A phenylalanine on a strand of FliL, a protein of the bacterial flagellum, lies where a strand and both helices of our 70-residue minibinder meet. Our target is FliL from Negativicutes, possibly just one domain of it. Every structure and every effect on binding here is predicted by computer, and none is measured.

The target sequence is MHVMNKNAAQTEHRDPGVFVKLGDPKEGLIVNVGGVNTGRYLKIGVVLELSPDSVGKDGKIAPANETKILDAVLQVLRAKKAEDFDPSKQGALKINIKEEVNKAFGKDCVYEVYITTFVLQ

The starting binder is MKKIKKYKNAKEVQEMLAEEMLKMLKEAKKYTKKEAKEQLKEFKKDFKKFKNSKEAREILKEFEEYIKNN

In silico complex, binder last:
């Protein structure tokens, strides 16, 4: 798998990706950070652009695959420390998310990862 | 399911991204100025292929003005 999204695969006239937003529509994904004595949590908006081959003919994602996607992303987030969520480190976070989702699917299914909301409290 | 929301076409994607940008702008007050600038920088990289959207450009301009004024 390519770990650097800087490769200029000029994307002309290929099938567009399927965009999916994870978690609660308003709050995104919420995970605890730094243990119970901090009371800190991360609220993060994660959007994936998936290859069309990773979805069904009707454009729906099978429930088992939805679970795999969510579990993979939550695994990445829960393994991080508070400093790993600094906005300047979003590139590394996106790579980790892409790698873990592809691993869960067993193939390169993620075109791009987008971080839209980012609040560490 | 509420856990994953799929977007079917370019218009729906652009509307969803604009909504997410507005949420980020509302939450920018919870960031230090340095963090907000870094978040905006990453956001611009992510949306450069959507940068011709009038709505996205207007929201980005508001975000930049918020950072400048604070």
């Amino acid at each position: 798998m390519h770990v650097m999204n800087k490769n200029a695969a000029q994307t002309e006239h290929r099938d567009p990706g399927v965009f999916v937003k994870l978690g609660d529509p308003k709050e995104g994904l919420i995970v605890n950070v730094g243990g119970v004595n901090t009371g800190r949590y991360l609220k993060i908006g994660v959007v994936l652009e998936l290859s069309p081959d990773s979805v069904g003919k009707d454009g729906k994602i099978a429930p088992a695959n939805e679970t795999k996607i969510l579990d993979a992303v939550l695994q990445v987030l829960r393994a991080k420390k508070a400093e790993d969520f600094d906005p300047s480190k979003q590139g590394a976070l996106k790579i980790n998310i892409k790698e873990e989702v592809n691993k869960a699917f067993g193939k390169d299914c993620v075109y791009e990862v987008y971080i839209t909301t980012f609040v560490l409290q | 399911m509420k856990k994953i929301k799929k977007y079917k076409n370019a218009k729906e994607v652009q509307e969803m991204l604009a909504e997410e940008m507005l949420k980020m702008l509302k939450e920018a007050k919870k960031y230090t100025k340095k963090e907000a600038k870094e978040q905006l920088k990453e956001f611009k990289k992510d949306f450069k292929k959507f940068k011709n959207s009038k709505e996205a450009r207007e929201i980005l301009k508001e975000f930049e003005e918020y950072i400048k004024n604070n």

That phenylalanine is the target's F19. The binder's strand pairs alongside it, while its helices reach across the target's Y114 to V119 and toward P87. Each trial mutates the parent sequence, meaning the best binder so far.

We begin with E to P at position 35, where a glutamate in the second helix grazes the target's P87. The predicted effect is strongly negative, and the complex cannot be modelled reliably. Proline lacks a backbone NH, so it probably disrupts the helix.

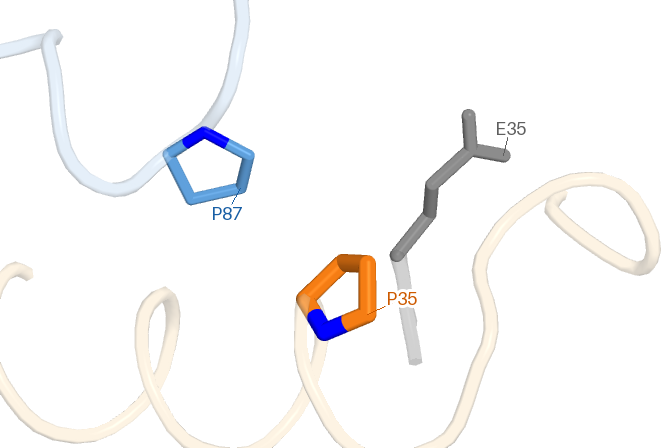
E to P at position 35 beside the target's P87, with the old side chain gray, the new one orange and target residues blue. Each close-up shows one of several predicted models, with close polar atoms joined by dashes; the description keeps to bonds found in a majority of the models.

Next come K to R at position 6, E to L at 20 and K to R at 30. K6 lies against the target's V18, V20 and G59, E20 salt-bridges its K21 and hydrogen-bonds to T116 and T117, and K30 brushes Q121. This is a far poorer predicted binder, with no dependable placement. Leucine cannot make the polar bonds of E20, making it a plausible culprit.

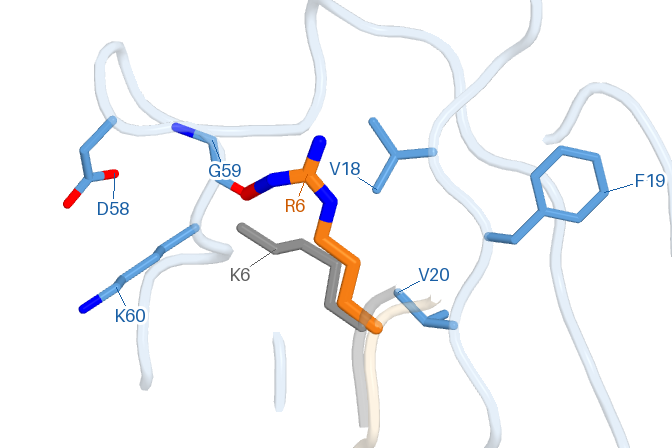
K to R at position 6, near the target's V18, V20 and G59.

Now take E to N at position 42, which rests against the target's Q90. The mutation is predicted to stabilize the complex, and we carry it forward. Asparagine hydrogen-bonds to Q90 and the backbone of P87, so a shorter, neutral amide seems to fit this spot.

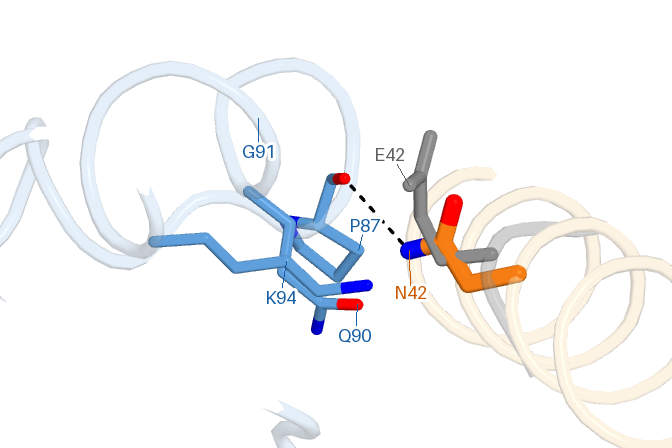
E to N at position 42, near the target's P87 and Q90.

The next trial combines E to N at position 20, K to D at 23 and K to S at 30. E20 bonds to the target's K21 and T116, K23 to its P25 backbone, and K30 skims V119 and Q121. The predicted effect is negative. N20 still touches T116 but loses both polar bonds, D23 loses its contact, and S30 only grazes L120. Those missing bonds may explain the decline.

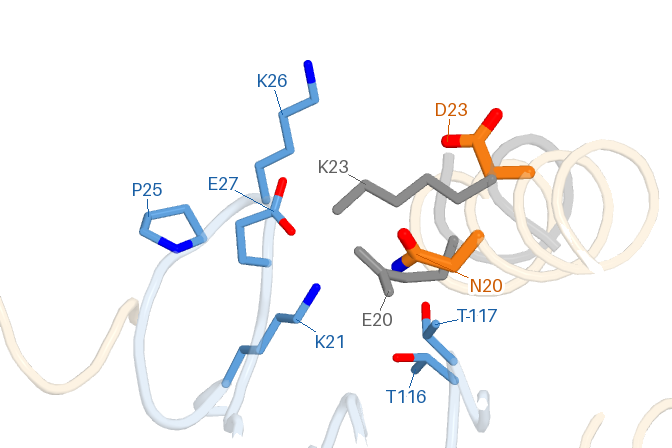
E to N at position 20 and K to D at 23, near the target's K21, P25 and T116.

What about K to M at position 51, a loop residue with no lasting target contact? Predicted binding is essentially unchanged, and the parent sequence stays. Methionine does not engage the target either.

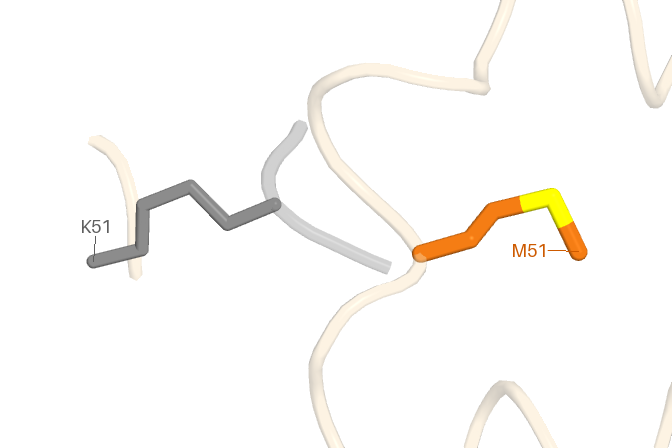
K to M at position 51, with the old binder overlaid on the new pose and no target residue close enough to draw.

Consider K to V at position 3, E to L at 35 and K to G at 49. K3 pairs with the target's G23 backbone, E35 touches P87 near the acidic D86, and K49 hydrogen-bonds to Y114. Together they are predicted to destabilize the complex. V3 keeps the pairing and meets L70, and L35 stays on P87. Glycine, though, gives up the Y114 bond and may loosen the helix.

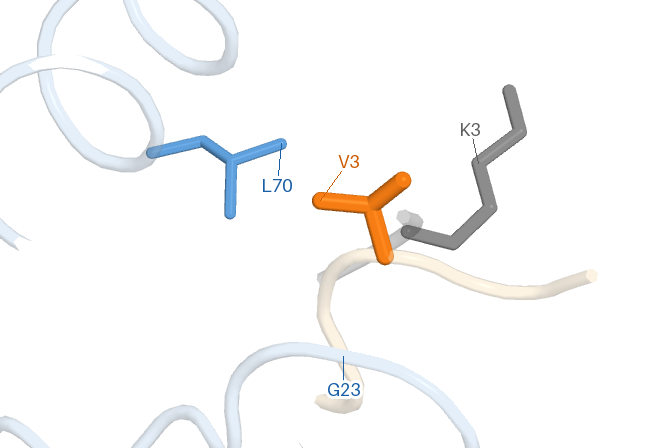
K to V at position 3, near the target's G23 and L70.

We turn to E to A at position 19, E to S at 38 and F to L at 43. E19 has no regular partner, E38 touches the target's P87 and S88, and F43 leans on its T116. The predicted effect is neutral, so none is kept. S38 retains P87 and L43 only brushes I115 and T116, suggesting some tolerance for smaller side chains.

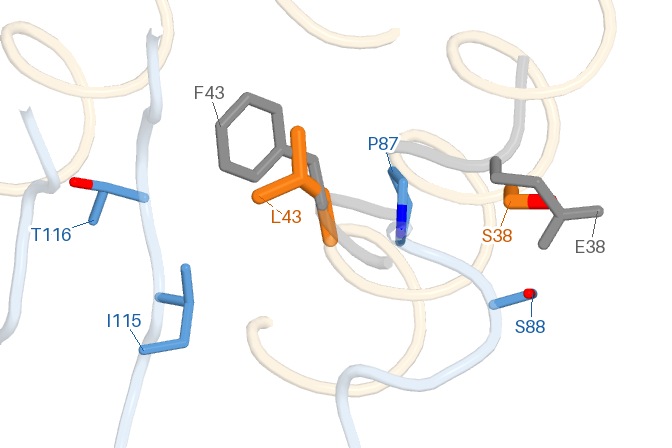
E to S at position 38 and F to L at 43, near the target's P87, S88, I115 and T116.

Then we have L to F at position 17, E to D at 20 and E to Q at 35. L17 makes no stable target contact, E20 bonds to the target's K21 and T116, and E35 sits near its D86. The result is a much better predicted binder and becomes the parent sequence. F17 reaches the target's Y114 and T116, D20 preserves the polar bonds and also touches T117, and Q35 hydrogen-bonds to D86. Added packing and relieved repulsion could both contribute, but we cannot separate them.

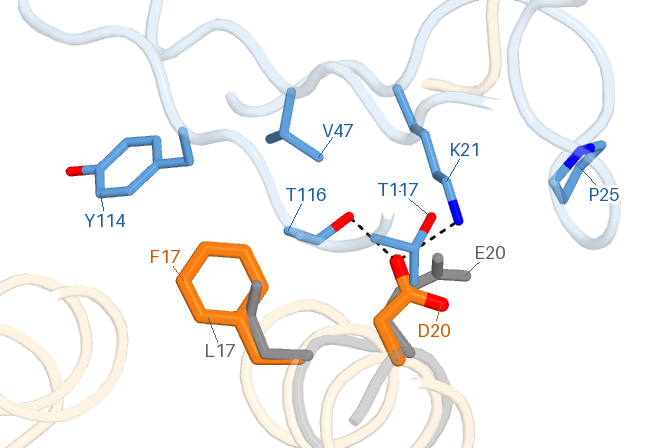
E to D at position 20 and L to F at 17, near the target's K21, Y114, T116 and T117.

From there we try M to I at position 16, F to Y at 17 and F to T at 43. M16 touches the target's V47, F17 its Y114 and T116, and F43 its T116. The predicted effect is strongly negative. I16 moves to the target's K21, Y17 keeps the same partners, and T43 loses contact. Thinner hydrophobic packing is one possible cause.

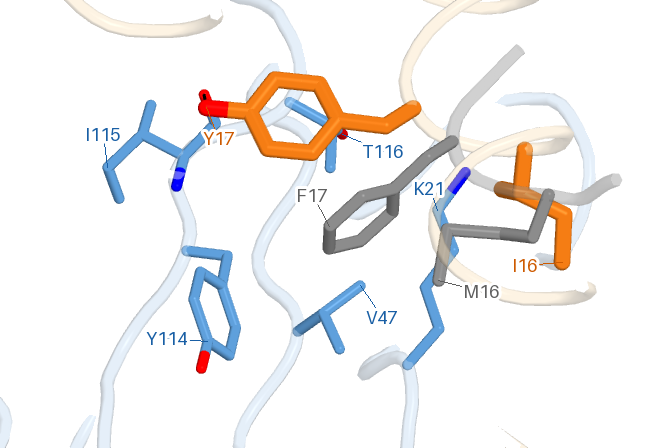
F to Y at position 17 and M to I at 16, near the target's K21, V47, Y114 and T116.

Next are Y to K at position 7, K to R at 30 and E to D at 38. Y7 pairs with the target's F19 backbone and covers F19 through K21, K30 skims V119 and Q121, and E38 touches P87 and S88. These are predicted to destabilize the complex greatly. R30 changes little, but K7 loses the pairing and D38 sits near the target's like-charged D86. A loosened strand seems likely, since the binder's K6 also loses contacts.

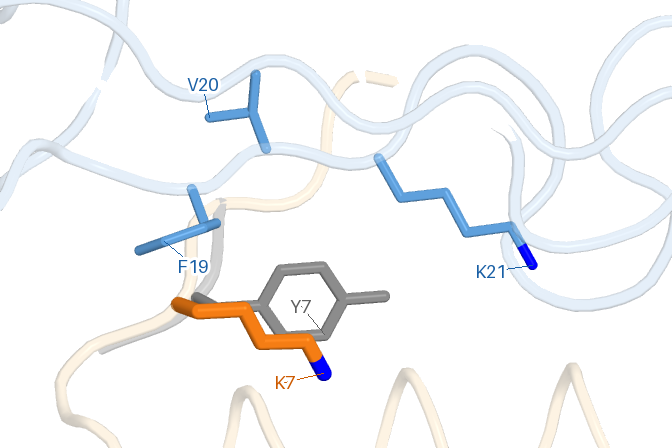
Y to K at position 7, beside the target's F19, V20 and K21.

Take F to S at position 17, N to F at 42 and F to Y at 43. The phenylalanines both touch the target's T116, F17 also meets Y114, and N42 bonds to P87 and Q90. We get a far poorer predicted binder with no trustworthy pose. Removing both the ring at 17 and the amide at 42 may cost too much.

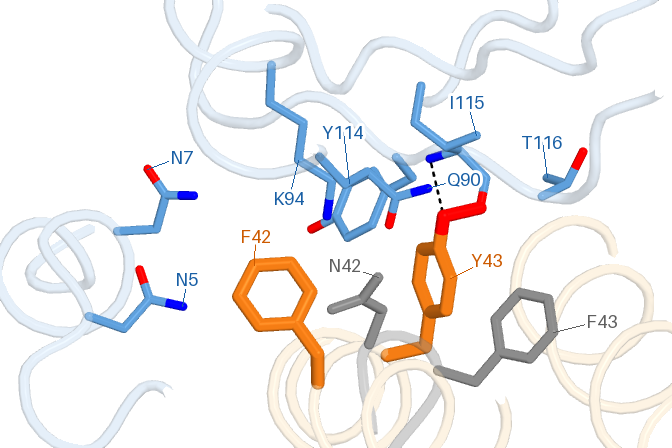
N to F at position 42 and F to Y at 43, near the target's Q90, K94, Y114 and T116.

Another trial brings E to N at position 27, E to Q at 38 and Q to I at 39. E27 grazes the target's V119, E38 touches its P87 and S88, and Q39 touches P87 and bonds to Q90. The predicted effect is positive, and all three join the parent sequence. N27 settles against V119, Q38 keeps its partners, and I39 spans P87 and F118. That nonpolar patch plausibly suits isoleucine, though shedding negative charge may also help.

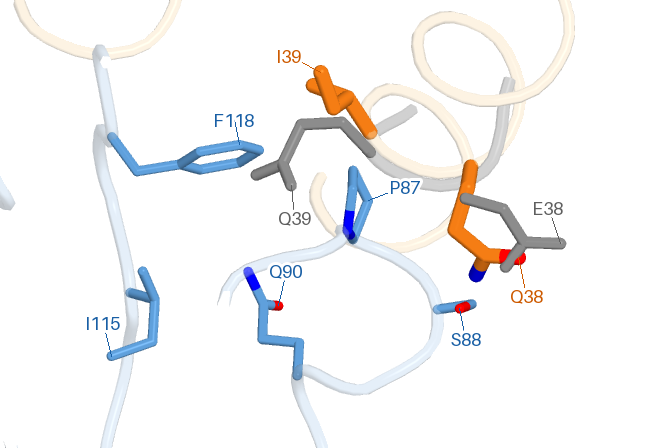
Q to I at position 39 and E to Q at 38, near the target's P87, S88 and F118.

Now come Y to N at position 7, M to N at 24 and K to A at 30. Y7 pairs with the target's F19, M24 lies over its T117 and F118, and K30 meets V119. The set is predicted to destabilize the complex severely. N24 gains hydrogen bonds to T116 and T117 but leaves F118, A30 loses contact, and N7 drops the pairing. Again, replacing the tyrosine may loosen the strand.

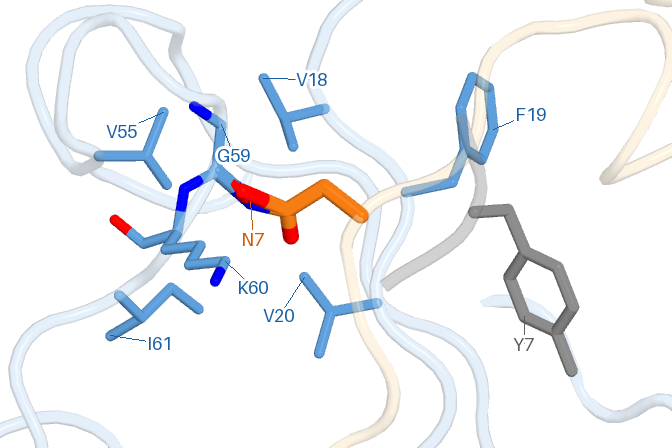
Y to N at position 7, near the target's V18, F19 and V20.

Here is K to E at position 5, which pairs with the target's K21 backbone and touches P25. This is a poorer predicted binder. Glutamate keeps both interactions, so the local contacts do not explain the result.

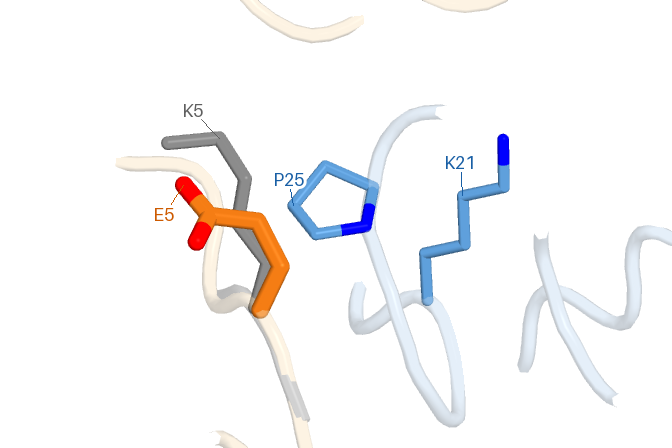
K to E at position 5, beside the target's K21 and P25.

We pair K to E at position 5 with V to I at 13 and F to I at 50. K5 meets the target's K21 and P25, while V13 and F50 touch its F19. The predicted effect is negative. All keep their partners, though the binder's Y7 loses packing against the target's F19 and V20. E5 was unfavorable alone, so we cannot blame the isoleucines.

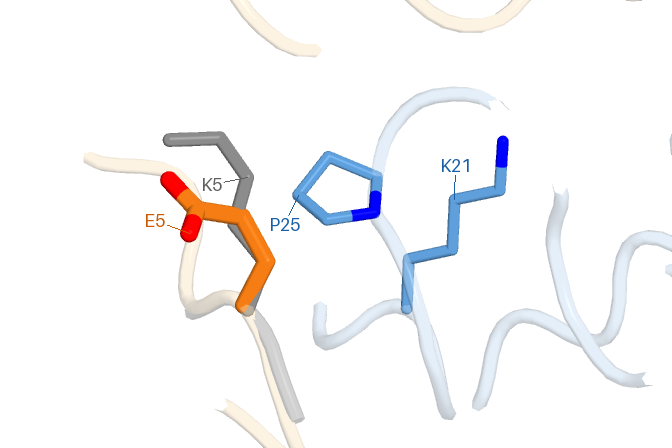
K to E at position 5 in this combination, with the target's K21 and P25.

Consider K to Y at position 3, Q to W at 38 and I to V at 39. K3 meets the target's G23 and L70, Q38 its P87 and S88, and I39 its P87 and F118. This makes a much poorer predicted binder. Y3 loses L70 and V39 loses P87, while W38 makes broad contact from the target's F85 to F118. The pose shifts, so the bulky ring may be displacing the binder.

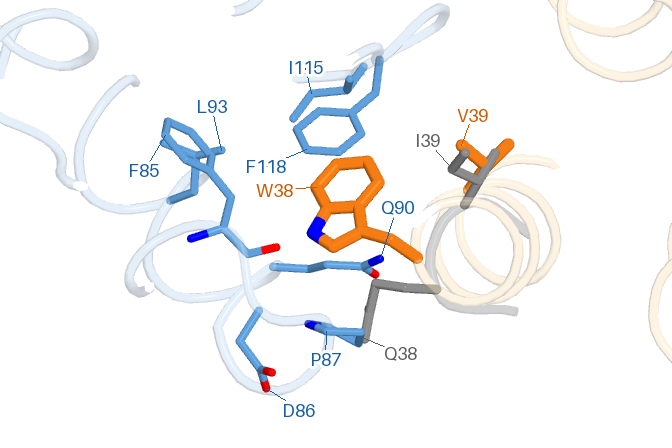
Q to W at position 38 and I to V at 39, near the target's P87, Q90 and F118, with the old binder overlaid on the new pose.

We also try K to W at position 30, F to K at 43 and K to Y at 49. K30 touches the target's V119, F43 its T116, and K49 salt-bridges its E49 near R14. They are predicted to destabilize the complex. W30 adds Q121, K43 bonds to the I115 and T116 backbone, and Y49 merely brushes Y114. Losing the salt bridge and placing a charge at 43 may outweigh the gains.

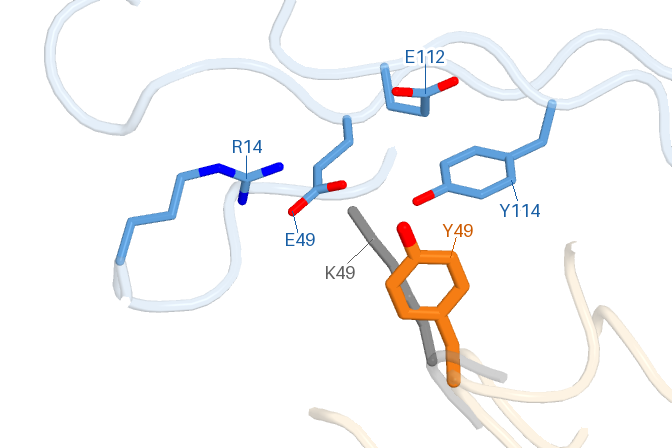
K to Y at position 49, near the target's R14, E49 and Y114.

The best design, a far better predicted binder than the start, carries F17, D20, N27, Q35, Q38, I39 and N42 and has a confidently modelled interface.

Its sequence is MKKIKKYKNAKEVQEMFAEDMLKMLKNAKKYTKKQAKQILKNFKKDFKKFKNSKEAREILKEFEEYIKNN

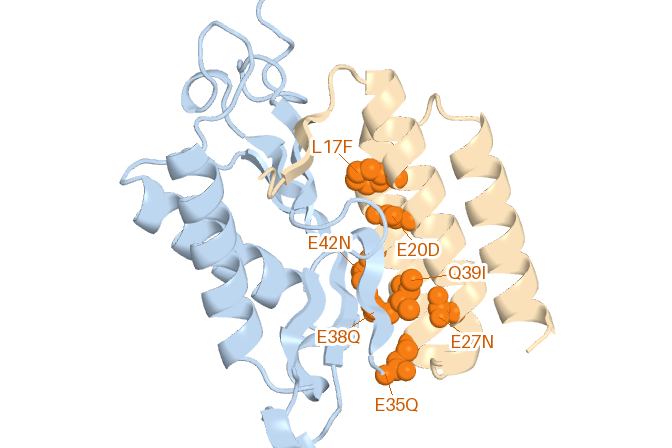
The final complex, with the target pale blue, the binder pale orange and side chains changed from the start as orange spheres.

So what does this target want? The predictions favor a binder strand paired along the target's F19 to G23, with lysine at 5 and tyrosine at 7. They favor hydrophobic side chains over the target's strands: phenylalanine at 17 against Y114 and T116, methionines at 16 and 24, isoleucine at 39 between P87 and F118, and a nonpolar residue at 43. Position 20 appears to need an acid facing the target's K21, while neutral amides suit 35, 38 and 42 around its D86 to Q90. Among the gains, only N42 is tested alone.

The predictions argue against proline at 35 and glutamate at 5. Less certainly, because these mutations come in groups, they also discourage replacing Y7, removing the acid at 20 and crowding position 38 with tryptophan.